The target is a bacterial DUF1997 domain-containing protein: MPPTESVEFEMDKVDWKKDLASHFENVRVIELCQAETVAQFDQFCEFIAEPAFEALTDELGQYRIRSEHVKHKGRSIRFSVCFPGLKDEQFHYRISLPKNAVELRLKLQIKARRTPKAEYQTTDEDFMPGLFPFKVLRMDKDEVVADVVRHFTTYCYAALTTPD

The starting binder is an antibody Fv: VH: EVKLEESGGGLVQPGGSMKLSCATSGFDFDSVFMDWVRQSPEKGLEWVAEILDKSKGFATYYAESVKGRFTISRDDSKRRVYLQMNTLRAEDTGIYYCTGQRTSTNAFDYWGQGTLVTVSA VL: DVVMTQTPLSLPVSLGNQASISCRSSQSLLTSSGQISLHWYLQKPGQSPKLLIYKASNRASGVPDRFSGSGSGTDFTLKISRVEAEDLGVYFCSQDAQNPYTFGSGTKLEIK

The two are predicted to dock like this:
Amino acid sequence: MPPTESVEFEMDKVDWKKDLASHFENVRVIELCQAETVAQFDQFCEFIAEPAFEALTDELGQYRIRSEHVKHKGRSIRFSVCFPGLKDEQFHYRISLPKNAVELRLKLQIKARRTPKAEYQTTDEDFMPGLFPFKVLRMDKDEVVADVVRHFTTYCYAALTTPD
Amino acid sequence: EVKLEESGGGLVQPGGSMKLSCATSGFDFDSVFMDWVRQSPEKGLEWVAEILDKSKGFATYYAESVKGRFTISRDDSKRRVYLQMNTLRAEDTGIYYCTGQRTSTNAFDYWGQGTLVTVSA
Amino acid sequence: DVVMTQTPLSLPVSLGNQASISCRSSQSLLTSSGQISLHWYLQKPGQSPKLLIYKASNRASGVPDRFSGSGSGTDFTLKISRVEAEDLGVYFCSQDAQNPYTFGSGTKLEIK
């Protein structure tokens, strides 16, 4: 036969345990995404950026321009140019992964100066700002080469034509 | 002739594991990105996973719904792609297609015939 | 996720007539390189999907010229100038501008 009617109260009194469990699950997922992003940055460095910088080093050497790159695993990679005839000029092209990143939204820092005593001109911008993070690992190394050359030649032109 | 043949599908209980395989021929496998795409009546076409080629370090991507549970891999010497599926759920049920992308299109140029995966108690 | 909205969901058409299928994305599909990350697939009954149009307007190999794609930004159209019986099936749009890749729900082209 029909059950006795009962009045249900709002049963929010145990939601704090669910809220806490949900919070810790969200933290775990975020940490997984961060770890994956660090690994993806290392792959970008090894398979895209380093080959690009090696190709640049080979080509610049034909013009008697010395260059090198330095990698800080999981954090950044920097390409640096030192002119033998203009040894006081330094140009640095640094790609970095922001702290706590959950996707490859990389930063680019350009540092350059004309003499060892001059202050560095520093610019900070997004690395490849029209490129979705999802596409970073799909880059051809020549796209990195082209971006370095663009920044390098822009700096060189400005340095040559800027009055003292 | 381009050919992609999936195998390894079937019936599995929730929480179970299954490994799909895709044998390929008739295209330049070494320069193609490989993906798994699934299809169900409830969700339609749903991208699952991608593995890039050797020049990109075989980098992998996963849909959020499968991350941590599925692993895509490839064996270029055998021209095969695999999908290891762990901790299967009812919502993983569907037809799984092995697909390939050419960099000239950035689209799924190549599709296999699909293999059915059913996750049911 | 980028949402891909197709209209209509079902499109009855007489053979020989034109058909037009719309796909709208929740975000722009234009990349920095000027390419459009929108593709069309046809799934014939009992078959897997096949690439039909890539990058909004380029026909895949072997696709008849009665198929054309157009659009930019967020609004895209697939047209079939003279529908033939072999064109029947479900048409899907997709995007690869952002992770995850997403597909429209499909448009079923069927005979009136």

The site centers on target loop residues Gly130 and Phe132 and the helical residues Phe134, Lys135, Leu137 and Arg138. The light chain meets the glycine, both aromatic rings and the two positive charges. The heavy chain covers Phe134, Leu137 and Arg138 and reaches Glu36 and Gln43.

Binder residues carry H: (heavy) or L: (light) and are numbered sequentially along each chain; unprefixed residues are the target's. All structures and binding outcomes here are computed, not measured. Each variant is built on, and compared with, the best design so far, called the template.

## H:52 and H:59

Would H:Leu52Val + H:Ala59Ser help or hurt the interaction with the target? Hurt, and badly, the prediction says. In the template's CDR-H2, H:Leu52 rests against Leu137 and Arg138, and H:Ala59 against Leu137. The variant yields no reliable pose. A shorter side chain and a more polar one may weaken the nonpolar cover over Leu137, though their effects cannot be separated.

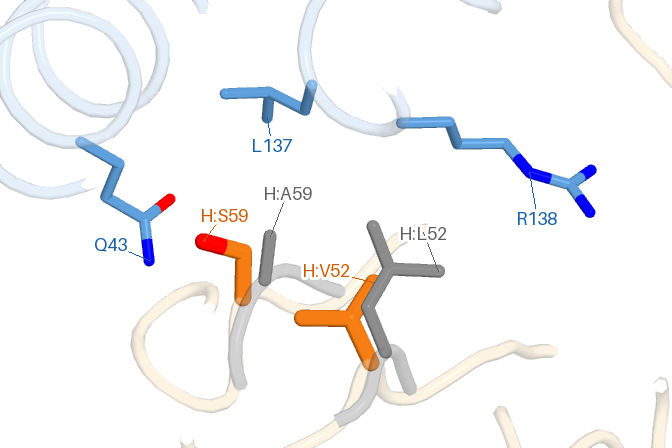
H:Leu52Val + H:Ala59Ser, laid onto the template's pose near Gln43, Leu137 and Arg138, with old side chains gray, new ones orange and target residues blue. Dashes in these pictures mark polar contacts in a single prediction; some don't hold up in repeat predictions, and the text doesn't count them.

## H:54 and L:96

Would H:Lys54Leu + L:Asp96Glu make a stronger or a weaker candidate? Neither; predicted binding seems equivalent. H:54 only grazes Phe47 as either residue. In CDR-L3, glutamate keeps both the salt bridge and the backbone hydrogen bond that aspartate makes with Lys135, so either acid appears to serve. The template stays.

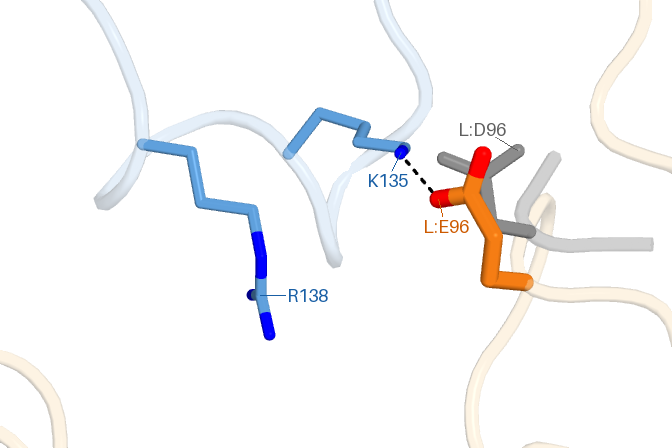
L:Asp96Glu beside Lys135 and Arg138.

## L:98

How does L:Gln98Phe affect recognition of the target? Predicted recognition improves. Both residues lie against Phe132, but an aromatic ring plausibly suits that nonpolar partner better than an amide does. Elsewhere, L:Thr31 gains contact with Phe132 and H:Lys67 with Leu32, while H:Leu52 loses Leu137. This variant becomes the template.

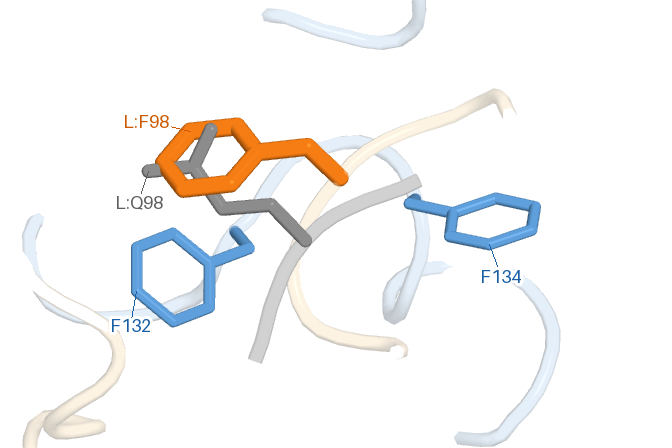
L:Gln98Phe beside Phe132 and Phe134.

## L:97 and L:99

Would L:Ala97Phe + L:Asn99Arg help or hurt? Hurt severely, by the computation. These CDR-L3 positions sit against Phe132 and Phe134 respectively, and the variant finds no dependable pose. Two much larger side chains may crowd the rings, and arginine brings positive charge toward the Lys135 region. Either mutation could be responsible.

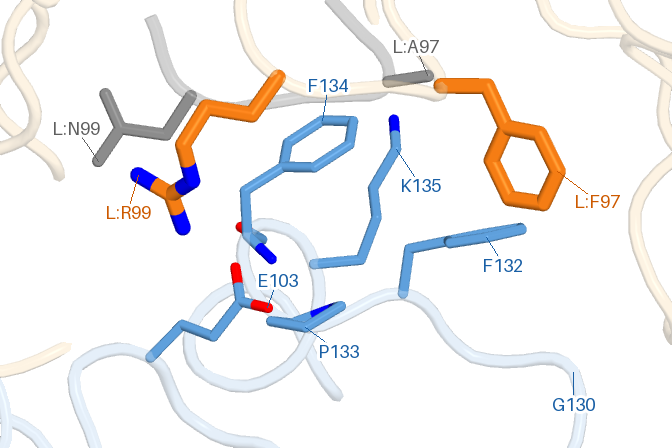
L:Ala97Phe + L:Asn99Arg near Phe132, Phe134 and Lys135.

## H:55

Is H:Ser55Ala a stronger or a weaker candidate? Weaker, the model suggests. This CDR-H2 residue hardly reaches Phe47 before or after, so its own contacts do not explain the result. Farther away, H:Gln101 loses its hydrogen bond to Arg138 and L:Ser32 lets go of Gly130, although H:Leu52 gains contact with Leu137 and Arg138. The hydroxyl may help shape the loop.

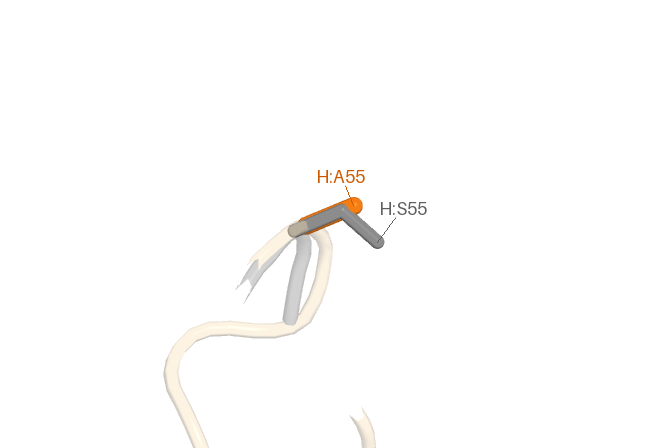
H:Ser55Ala, with no target residue close enough to draw.

## H:55 and L:32

What does H:Ser55Ala + L:Ser32Arg do to recognition? It is predicted to suffer. H:55 remains peripheral. In CDR-L1, arginine still touches Gly130 but lacks serine's hydrogen bond to that backbone, and the bond from H:Gln101 to Arg138 disappears again. Since H:Ser55Ala is unfavorable alone, the arginine cannot be singled out.

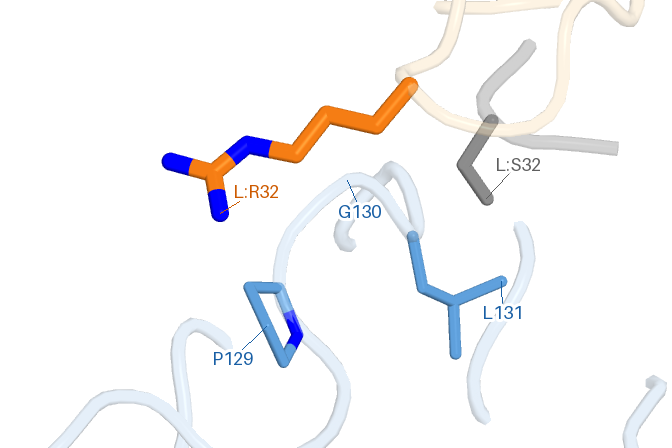
L:Ser32Arg beside Pro129, Gly130 and Leu131.

## H:57 and L:29

Would H:Gly57Leu + L:Leu29Val help or hurt? It is expected to hurt greatly. The backbone of H:Gly57 hydrogen-bonds to Gln43, while L:Leu29 has no consistent target contact. No trustworthy pose emerges for the variant. Glycine allows tight turns and close approaches that leucine may prevent, though valine could also disturb CDR-L1 from within.

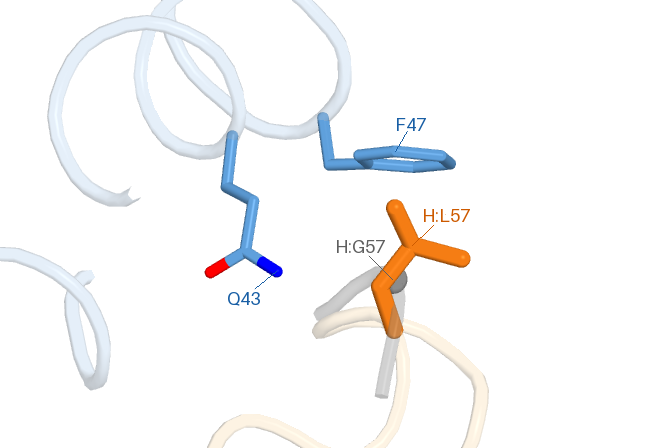
H:Gly57Leu beside Gln43 and Phe47.

## L:32 and L:97

Does L:Ser32Tyr + L:Ala97Leu give a stronger or a weaker candidate? Weaker, as modelled. Tyrosine gives up serine's bond to the Gly130 backbone, but touches Gly130 and Leu131 and hydrogen-bonds to Glu143. Leucine still meets Phe132. Meanwhile, H:Thr60 and H:Tyr61 lose Gln40, and H:Glu64 loses Val29. Extra bulk at L:97 may shift the antibody, but this pair does not isolate the cause.

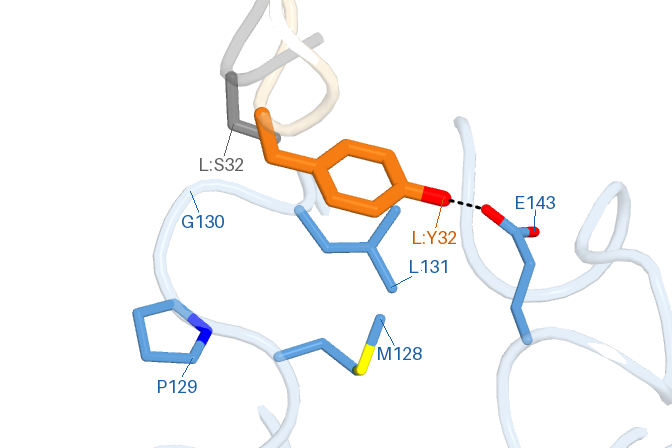
L:Ser32Tyr near Met128, Gly130, Leu131 and Glu143.

## H:101

How does recognition respond to H:Gln101Arg? It suffers sharply in the prediction. Glutamine in CDR-H3 hydrogen-bonds to Arg138, whereas arginine puts a positive charge close to both Arg138 and Lys135. Repulsion is the likely explanation.

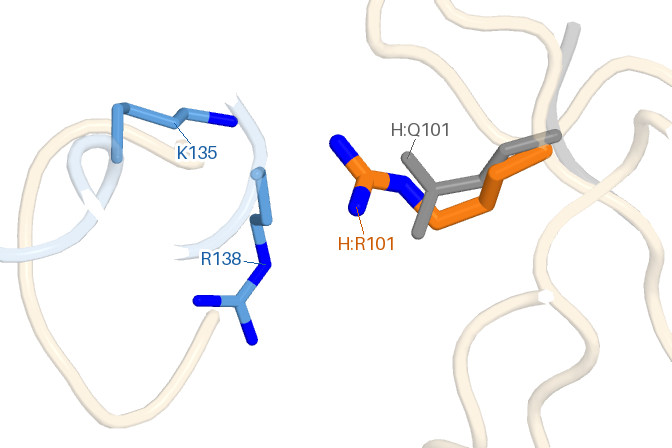
H:Gln101Arg near Lys135 and Arg138, with the old binder laid onto the new pose.

## L:98 again

Would L:Phe98Trp help or hurt? Neither, really, in the computed result. Tryptophan lies against Phe132 as phenylalanine does, suggesting that the larger ring fits but adds little. The template keeps phenylalanine.

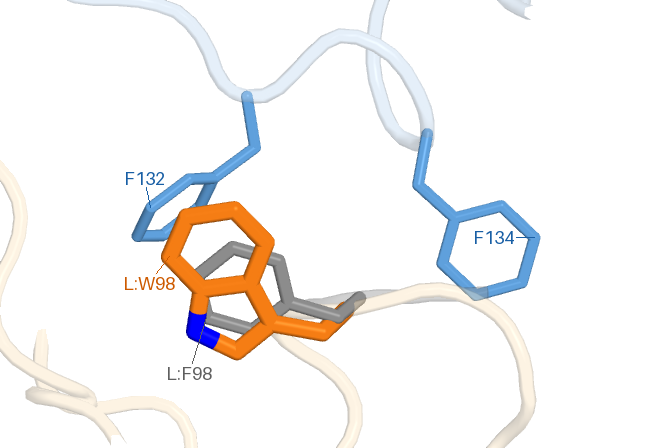
L:Phe98Trp beside Phe132 and Phe134.

## H:101 and L:31

Is H:Gln101Thr + L:Thr31Asp a stronger or a weaker candidate? Neither; the two are predicted to be about equivalent. Threonine at H:101 loses the hydrogen bond and only brushes Arg138, while aspartate at L:31 preserves contact with Phe132. Unless the mutations offset each other, that bond is dispensable, which points to charge as arginine's problem at H:101. The template is unchanged.

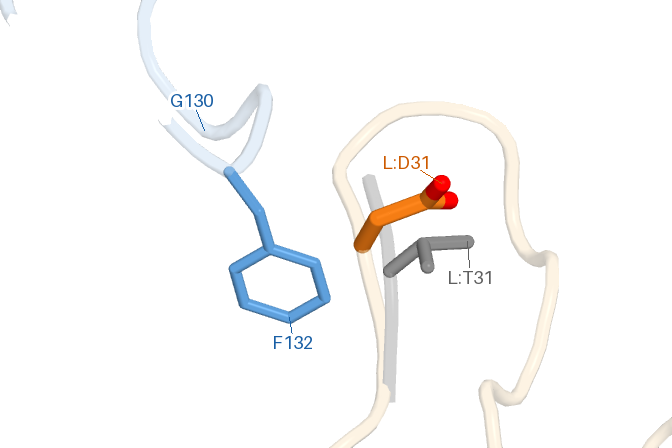
L:Thr31Asp beside Gly130 and Phe132.

## L:32 and L:33

What is the effect of L:Ser32Tyr + L:Ser33Lys on recognition? The model predicts an improvement. Tyrosine trades serine's bond to Gly130 for broader contact across Met128, Gly130 and Leu131 and a hydrogen bond to Glu143. Lysine forms a salt bridge with Glu143, where L:Ser33 had no steady partner. Arg138 also gains a hydrogen bond from H:Asn106, and H:Lys56 shifts from Arg138 to Leu137.

The mutations plausibly complement the nonpolar loop and its neighboring acid. Tyrosine also appeared in an unfavorable pair, so the credit belongs to the combination, which becomes the template.

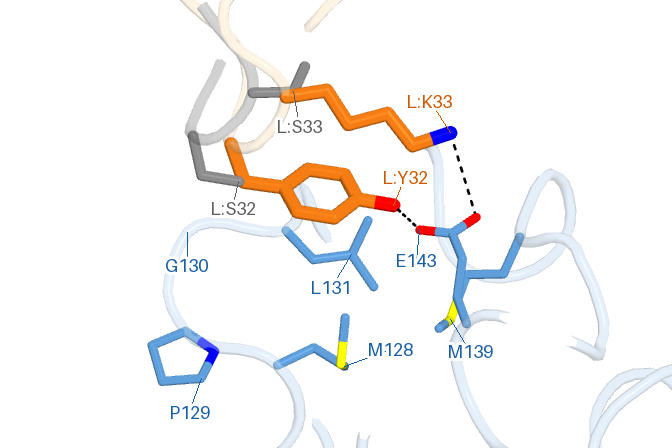
L:Ser32Tyr + L:Ser33Lys near Met128, Gly130, Leu131 and Glu143.

## H:52 and L:96

Would H:Leu52Ile + L:Asp96Tyr help or hurt? Hurt, by a wide predicted margin. Isoleucine retains contact with Leu137. Tyrosine keeps the backbone hydrogen bond to Lys135 but cannot form the salt bridge. Losing that charge pair is a plausible cause, since glutamate was tolerated. However, both variants with a beta-branched residue at H:52 fare badly, so isoleucine may contribute.

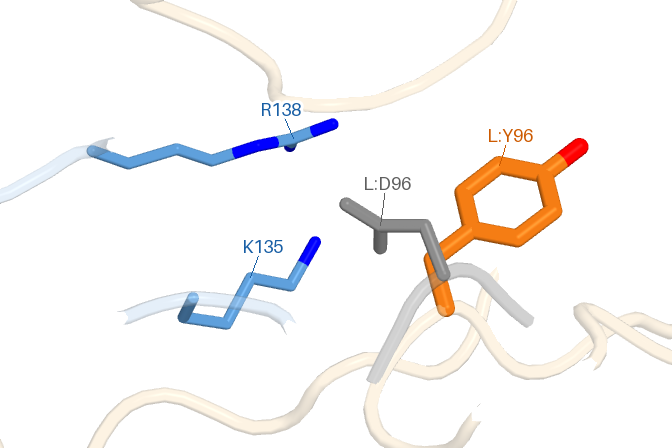
L:Asp96Tyr beside Lys135 and Arg138.

## L:31 and L:101

Would L:Thr31Gly + L:Tyr101Phe be a stronger or a weaker candidate? Stronger, it seems from the prediction. Glycine gives up threonine's contact with Phe132, only skimming it and Gly130. Phenylalanine stays against Phe134 but loses tyrosine's hydrogen bond to Arg138. Nearby, L:Tyr32 exchanges its Glu143 bond and its packing against Gly130 for a backbone-to-backbone hydrogen bond with Gly130.

Glycine may let CDR-L1 settle differently, and Arg138 has other partners, but neither mutation is tested alone. Both enter the template.

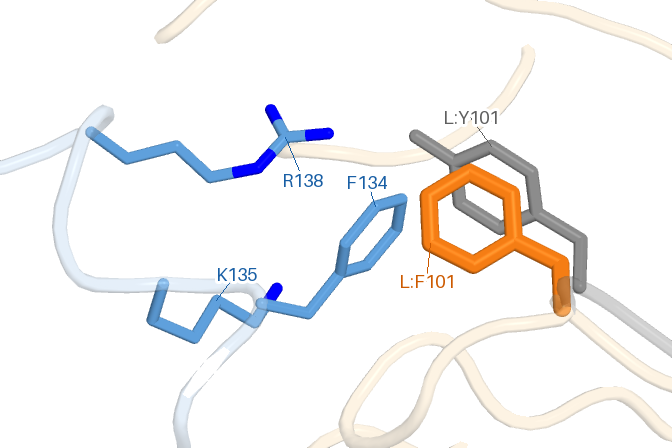
L:Tyr101Phe near Phe134, Lys135 and Arg138.

## L:28 and L:31

How does L:Ser28Thr + L:Gly31Arg change recognition? Predicted recognition suffers greatly. L:28 scarcely reaches Phe132 as either residue. Arginine presses against Gly130 and Phe132, while H:Lys56 loses its contact and hydrogen bond with Leu137 and returns to Arg138. A long, positive side chain may fit poorly where threonine, aspartate and glycine are tolerated, though the mutation at L:28 could share the blame.

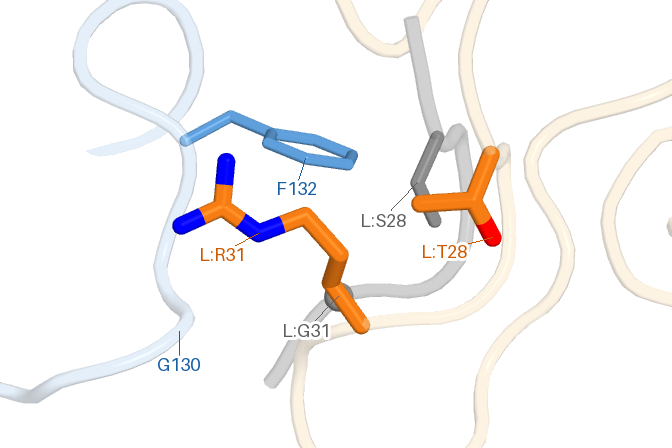
L:Ser28Thr + L:Gly31Arg beside Gly130 and Phe132.

## What the predictions favor

The best design carries L:Thr31Gly + L:Ser32Tyr + L:Ser33Lys + L:Gln98Phe + L:Tyr101Phe. It has a confidently modelled interface and is predicted to bind far better than the start.

Its sequence is: VH: EVKLEESGGGLVQPGGSMKLSCATSGFDFDSVFMDWVRQSPEKGLEWVAEILDKSKGFATYYAESVKGRFTISRDDSKRRVYLQMNTLRAEDTGIYYCTGQRTSTNAFDYWGQGTLVTVSA VL: DVVMTQTPLSLPVSLGNQASISCRSSQSLLGYKGQISLHWYLQKPGQSPKLLIYKASNRASGVPDRFSGSGSGTDFTLKISRVEAEDLGVYFCSQDAFNPFTFGSGTKLEIK

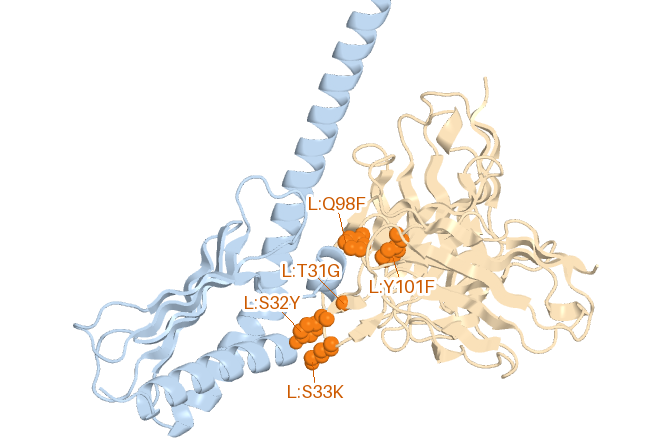
The final complex, with the target pale blue, the binder pale orange and side chains that differ from the start as orange spheres.

The predictions favor aromatic side chains against the target's two rings: phenylalanine or tryptophan at L:98 for Phe132, and phenylalanine at L:101, alongside H:Trp47 and H:Tyr61, for Phe134. In CDR-L1, they favor glycine at L:31 with tyrosine at L:32 over Met128 and Leu131, and lysine at L:33 facing Glu143.

The target's positive patch suits acidic and neutral polar partners. Aspartate or glutamate at L:96 pairs with Lys135, while H:Glu50, H:Gln101 and H:Asn106 meet Arg138. On the heavy chain, the favored designs keep H:Leu52 against Leu137, H:Gly57 by Gln43, H:Ser55 and H:Ala59, and the framework salt bridge from H:Lys67 to Glu36.

Single mutations argue against positive charge at H:101 and alanine at H:55. Less certainly, because the evidence comes from pairs, the predictions disfavor bulky residues at L:31, L:97, L:99 and H:57, beta-branching at H:52, and removing the acid at L:96.